Designing a Nanobody Against Ribonuclease VapC

Our target is the bacterial ribonuclease VapC: MIVVDTSVWIDWFQNKSTPQVTTLDDIGDLTDVLIGDIILLEILQGERSDKLAAAIHSRLKRFGFVPMLTPELAVKAAANYRKLRGLGKTVRKTADLIIGTYCIEHGHKLLQNDRDFQPMADHLGLQLA

Our starting binder is this nanobody: QVQLVESGGGSVQAGGSLRLSCAASGSTSKIHLFGWFRQAPGKEREGVAALNKFLDVTYYADSVKGRFTVSLDNAKNTVYLQMNSLKPEDTALYYCAAALEYRGEELSEEQYDYWGQGTQVTVSA

The site on the target comprises helical residues W12, F13, Q14, K51, L52, A55, I56 and R59, and loop residues N15, K16 and R48. The nanobody reaches it with all three binding loops, CDR1 to CDR3, and we number each chain sequentially. Nothing here is measured in a lab: structures and outcomes alike are computed. Every substitution is in the binder, and each variant is built on and compared with the working design, the best so far.

We begin with Y59E+Y102F. Binder Y59, in CDR2, grazes target L52, while Y102, in CDR3, forms a backbone-to-backbone hydrogen bond with target Q14. Predicted binding is essentially preserved, so we keep the starting design. E59 makes a salt bridge with target K51, to no evident net benefit, and F102 retains the backbone bond, which needs no hydroxyl.

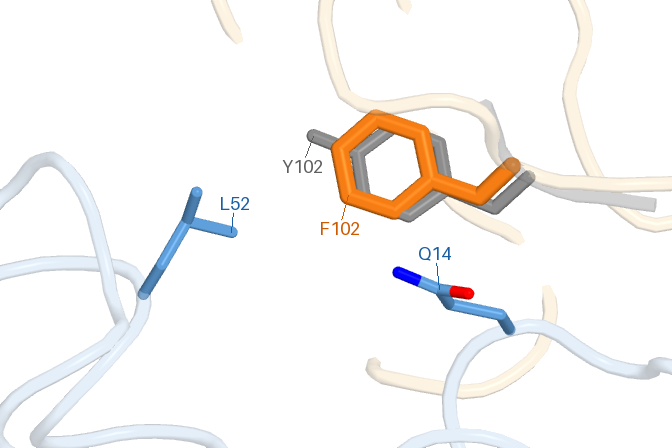
Y102F with target Q14 and L52, showing the old side chain in gray, the new one in orange and target residues in blue. Here and below, any dashes link polar atoms that lie close in one sampled model; some don't hold up in repeat predictions, and the text doesn't count them.

Next is L55I+V57Y, in CDR2. Binder L55 rests against target F13, A55 and I56, and V57 just reaches target K51 and A55. All told, this variant is predicted to bind more strongly, and it becomes the working design. I55 packs against target F13, I56 and R59, and Y57 against target K51 and L52. The larger ring probably covers greasy surface that valine could not, though either substitution may contribute.

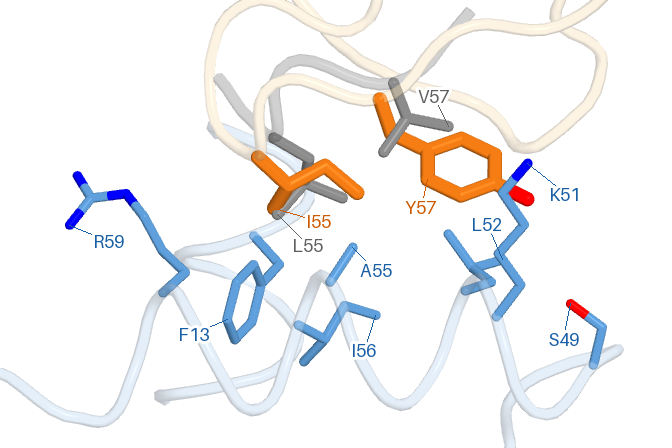
L55I+V57Y with target F13, K51, L52, A55, I56 and R59.

In K30V+Y57R, we replace a CDR1 lysine that brushes target N15 and the tyrosine lying on target K51 and L52. Modeling suggests that this severely impairs binding. No reliable pose emerges, but arginine would put positive charge beside target K51, a plausible liability.

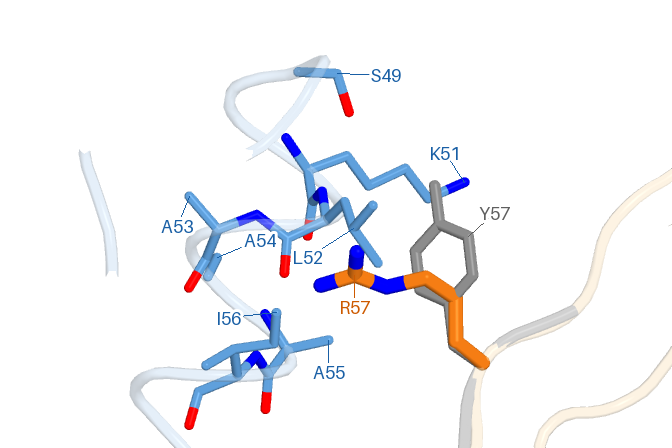
Y57R, overlaid on the earlier pose, with target K51, L52 and A55.

Now take I55V+Y59W+L100N. Binder I55 contacts target F13, I56 and R59, Y59 skims target R48 and L52, and the backbone of CDR3's L100 hydrogen-bonds to target N15. The predicted effect on binding, judged against the working design, is a large reduction. The binder cannot be placed with confidence. Valine may underfill the hydrophobic patch, but we cannot separate the three changes.

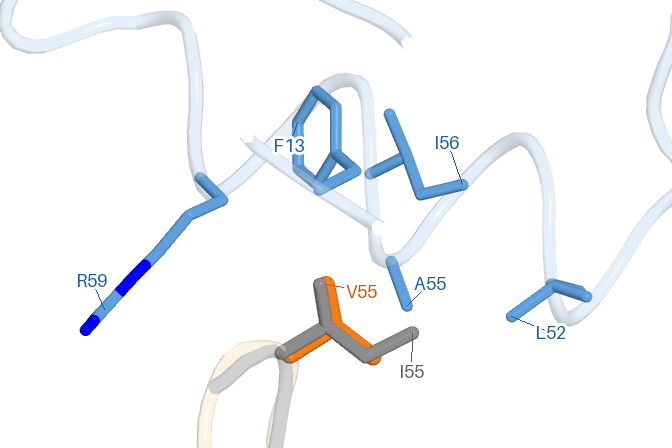
I55V with target F13, I56 and R59.

H32L+Y59F changes that same tyrosine and a CDR1 histidine, which lies against target N15 and hydrogen-bonds to the backbone of target F13. Predicted binding is improved, and we carry both forward. L32 loses the hydrogen bond but stays against target N15, F59 remains peripheral, and binder Y102 now packs against target Q14. Perhaps leucine lets the neighboring loops settle better; the contacts offer no firm explanation.

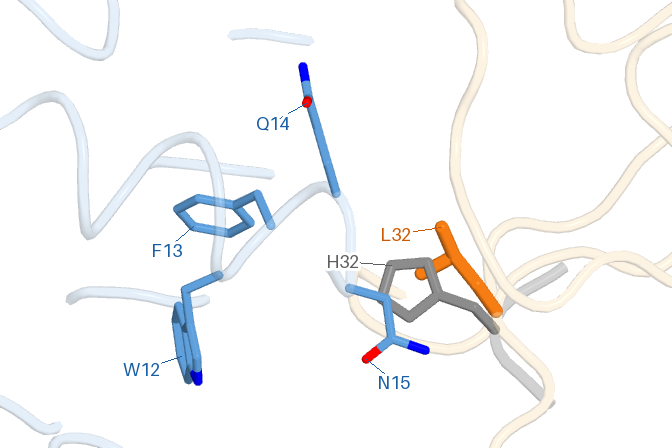
H32L with target F13, Q14 and N15.

We turn to F54K+G104D+E109P. Binder F54, in CDR2, packs against target W12, F13 and R59, with a backbone hydrogen bond to the last. In CDR3, G104 grazes target R48 and E109 has no stable contact. Overall, the variant is expected to bind more strongly, and it becomes our working design.

K54 keeps the backbone bond and the packing on target W12 and F13, and adds hydrogen bonds to target N15 and the backbone of target W12. Lysine seems to suit this spot by pairing a greasy stem with a polar tip. Binder E101 also gains packing on target N15. D104 and P109 make no lasting target contact, but could help by shaping their loop.

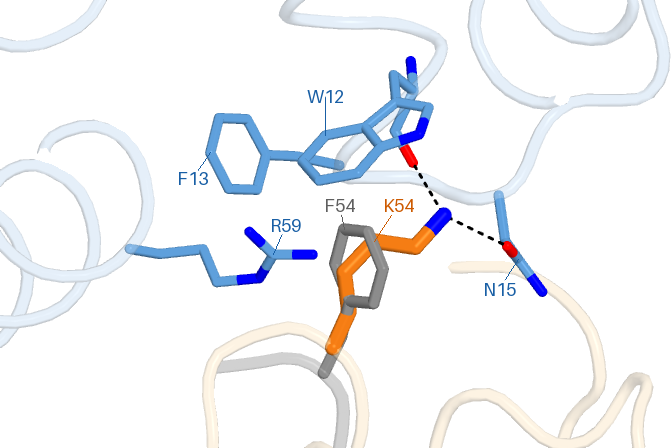
F54K with target W12, F13, N15 and R59.

K54R+I55V+Y57R alters the CDR2 residues spanning the target from W12 and F13 to K51, L52 and A55. In the model, it appears to impair binding greatly. There is no dependable pose to inspect. Arginine's broad tip may not fit where lysine's does, though I55V and Y57R have each appeared in a poor variant already.

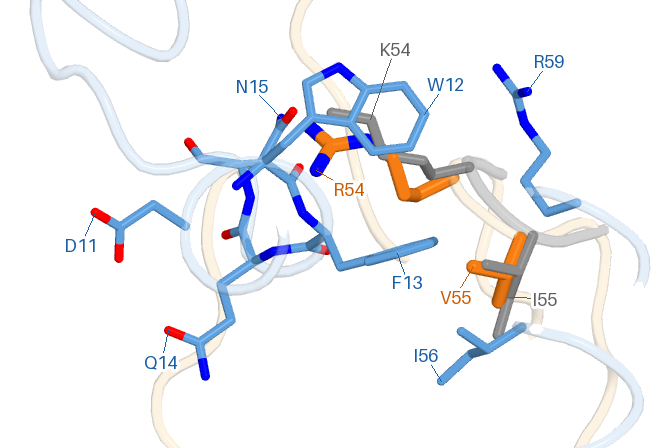
K54R+I55V, overlaid on the earlier pose, with target W12, F13, N15, I56 and R59.

Consider E101S+E106G, in CDR3. In the working design, E101 lies against target N15 and forms a salt bridge with target K16, while E106 forms one with target R48. The computed effect on binding is a steep reduction. Both bridges vanish and the pose shifts: binder L100 loses its bond to target N15, and binder K65 comes near the like-charged target K51. The glutamates probably help hold the binder in register.

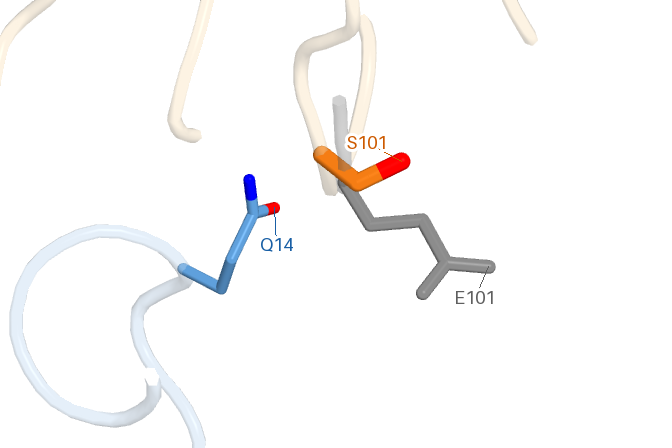
E101S with target Q14, the old binder overlaid on the new pose.

With L32T+F59Q, we change a leucine nestled against target Q14 and N15 and a phenylalanine skimming target R48 and L52. Predicted binding is badly impaired. T32 hydrogen-bonds to target N15, Q59 has no stable contact, and binder E101 loses its salt bridge to target K16. New polar contacts apparently do not repay the lost packing and charge pairing.

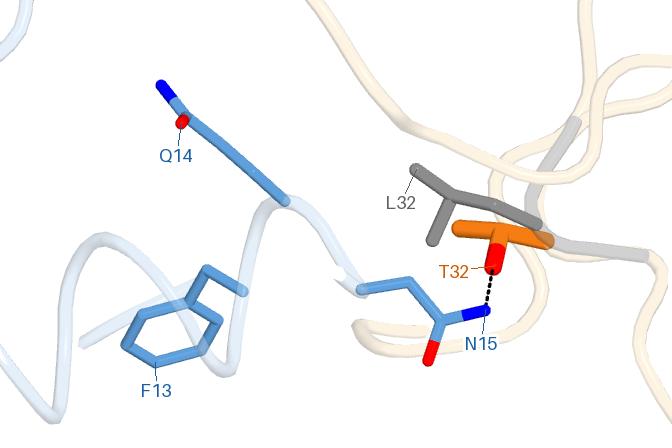
L32T with target F13, Q14 and N15.

Next comes K54T+Y102F. Binder K54 engages target W12, F13 and N15, while Y102 now hydrogen-bonds to target R48 as well as holding Q14. Altogether, this variant is predicted to bind far more weakly. T54 keeps only the backbone bond to target R59, and F102 stays on target Q14 but loses R48. Threonine is probably too short, and the tyrosine's hydroxyl may matter more than it did at the start.

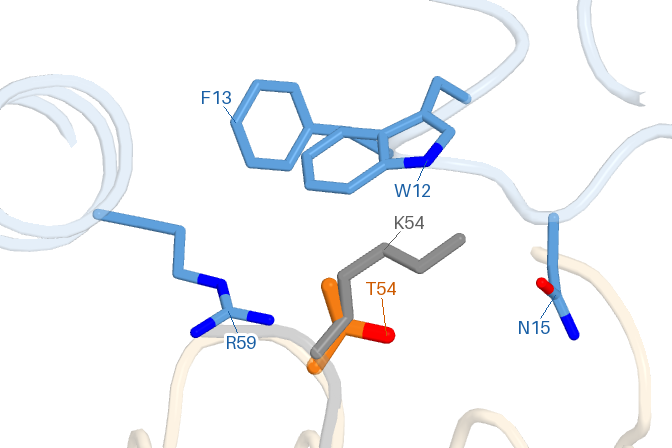
K54T with target W12, F13, N15 and R59.

Y57H+L100P+E101W replaces the ring covering target K51, L52 and A55, along with the CDR3 pair holding target N15 and K16. As modeled, it appears to impair binding sharply. P100 keeps the backbone bond, but H57 loses target L52 and W101 cannot form the salt bridge. Either loss could account for the drop.

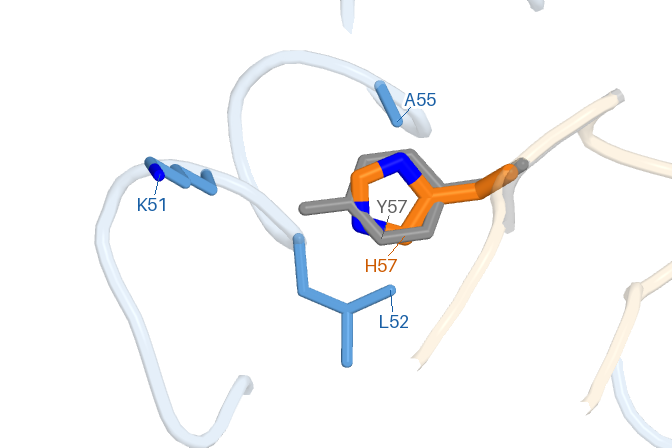
Y57H with target K51, L52 and A55.

L100V+E101N+Y102F changes the CDR3 stretch that contacts target Q14, N15, K16 and R48. Against the working design, the predicted effect is a reduction in binding. The backbone bonds and packing survive, while the links to target K16 and R48 go. That suggests the polar side-chain tips contribute beyond the loop's shape.

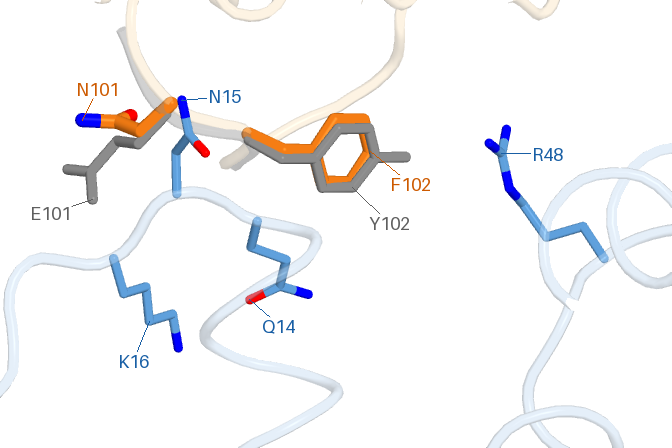
Y102F+E101N with target Q14, N15, K16 and R48.

In K30N+Y57F, the outgoing lysine bonds to target N15 through its backbone, and the tyrosine covers target K51, L52 and A55. Predicted binding is about the same, and the working design stays. All these contacts persist, so position 30 seems to work through its backbone and position 57 through its ring.

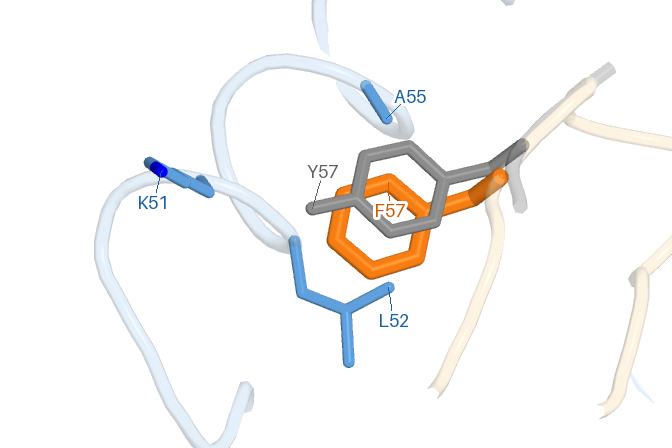
Y57F with target K51, L52 and A55.

L32N+E101Y changes two residues that flank target N15, the second also paired with target K16. On balance, the variant is expected to bind much more weakly. No trustworthy pose results, but losing both a nonpolar contact and a negative charge is a plausible cause.

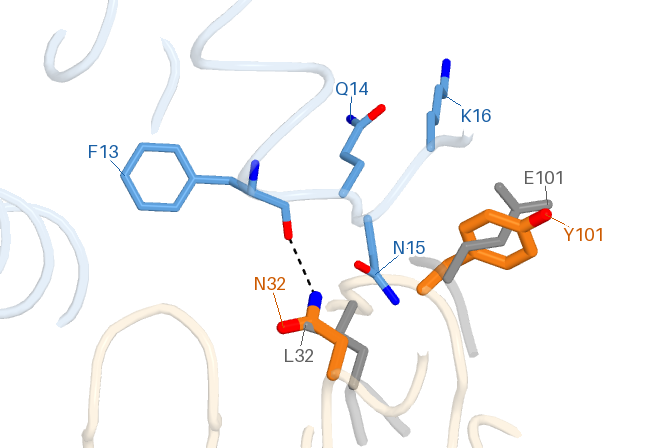
L32N+E101Y with target F13, Q14, N15 and K16.

K30E+K54Y+L100K replaces three residues that each hydrogen-bond to target N15. The modeled result appears to be heavily impaired binding. Without a credible pose, the cause is uncertain. Tyrosine may be unable to reproduce lysine's bonds at position 54, and K100 adds positive charge near a basic part of the target.

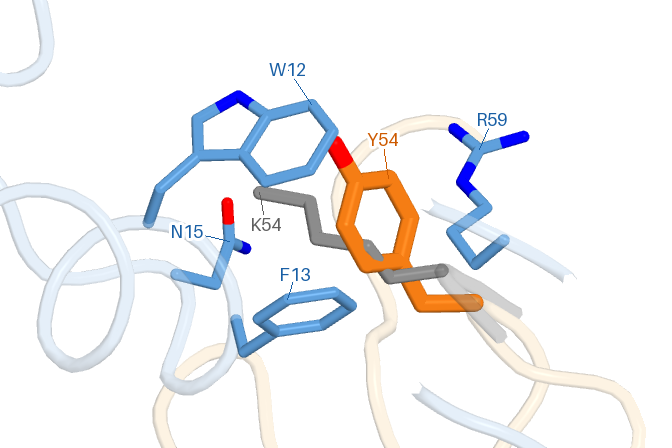
K54Y with target W12, F13, N15 and R59.

Y57R+Y102I exchanges two rings, one over target K51, L52 and A55, the other against target Q14 and R48. The predicted effect is a large reduction in binding, again with no reliable pose. This fits a preference for a neutral ring at position 57, though Y102I may share the blame.

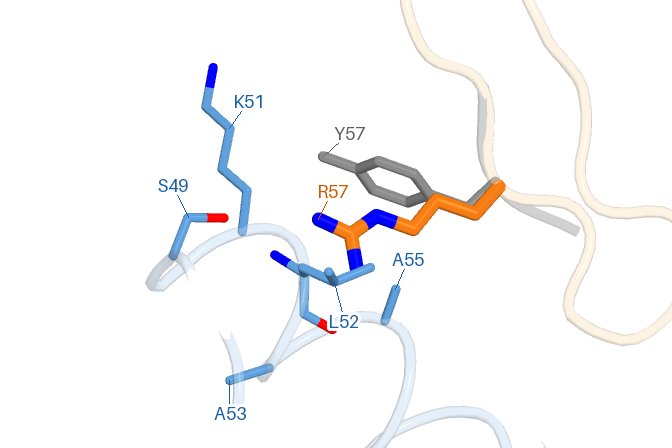
Y57R, overlaid on the earlier pose, with target K51, L52 and A55.

Now for L32I+Y57F+E101D, whose original residues contact target Q14 and N15, the K51 helix, and N15 and K16, respectively. Predicted binding is greatly impaired. F57 keeps its contacts, but I32 loses target Q14, D101 makes no salt bridge, and binder I55 slips off target R59. Since Y57F was tolerated earlier, the likelier causes are isoleucine's different branching and aspartate's shorter reach.

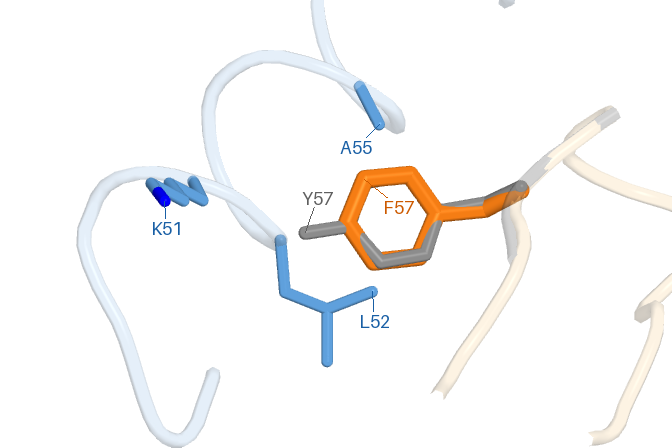
Y57F with target K51, L52 and A55.

L32D+I55V+E101M touches the residues lying against target Q14, N15 and K16 and the isoleucine on target F13, I56 and R59. All told, it is predicted to bind far more weakly. No convincing pose is found. We can only infer that a charge at position 32, a smaller residue at 55 or the lost glutamate is responsible.

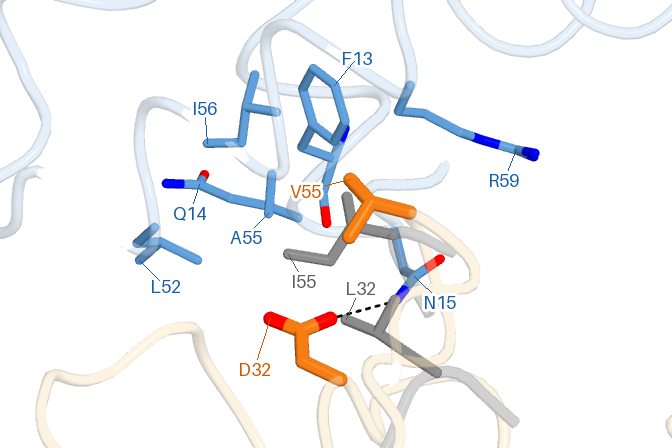
I55V+L32D with target F13, Q14, N15, I56 and R59.

The best design overall therefore carries H32L+F54K+L55I+V57Y+Y59F+G104D+E109P. Its predicted binding is far better than the starting nanobody's, though the modeled interface is only moderately confident.

Here is its sequence: QVQLVESGGGSVQAGGSLRLSCAASGSTSKILLFGWFRQAPGKEREGVAALNKKIDYTFYADSVKGRFTVSLDNAKNTVYLQMNSLKPEDTALYYCAAALEYRDEELSPEQYDYWGQGTQVTVSA

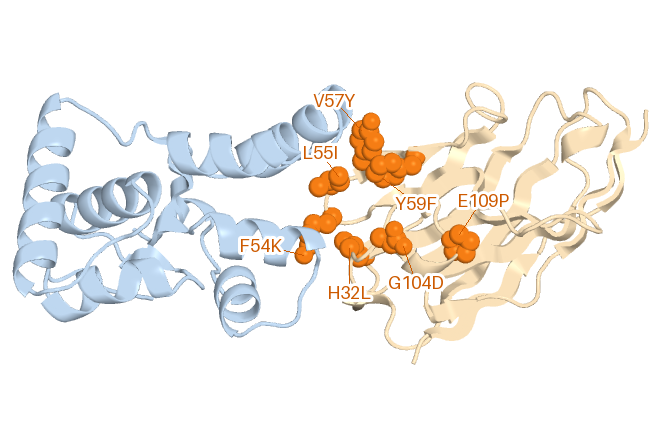
The final complex, with the target in pale blue, the binder in pale orange and side chains that differ from the start as orange spheres.

So what does this target want? Remembering that every substitution came with others, the predictions favor a CDR2 with lysine at 54 reaching target W12, F13 and N15, isoleucine at 55 on target F13, I56 and R59, and tyrosine or phenylalanine at 57 over target K51, L52 and A55. They favor leucine at binder position 32 against target Q14 and N15, glutamates at 101 and 106 for target K16 and R48, and tyrosine at 102 for target Q14 and R48. Binder positions 30 and 100 contribute backbone bonds to target N15, so their side chains may matter less.

The predictions argue against arginine at binder position 57, valine at 55, small polar residues at 32, and giving up the lysine at 54 or the length and charge of the glutamate at 101.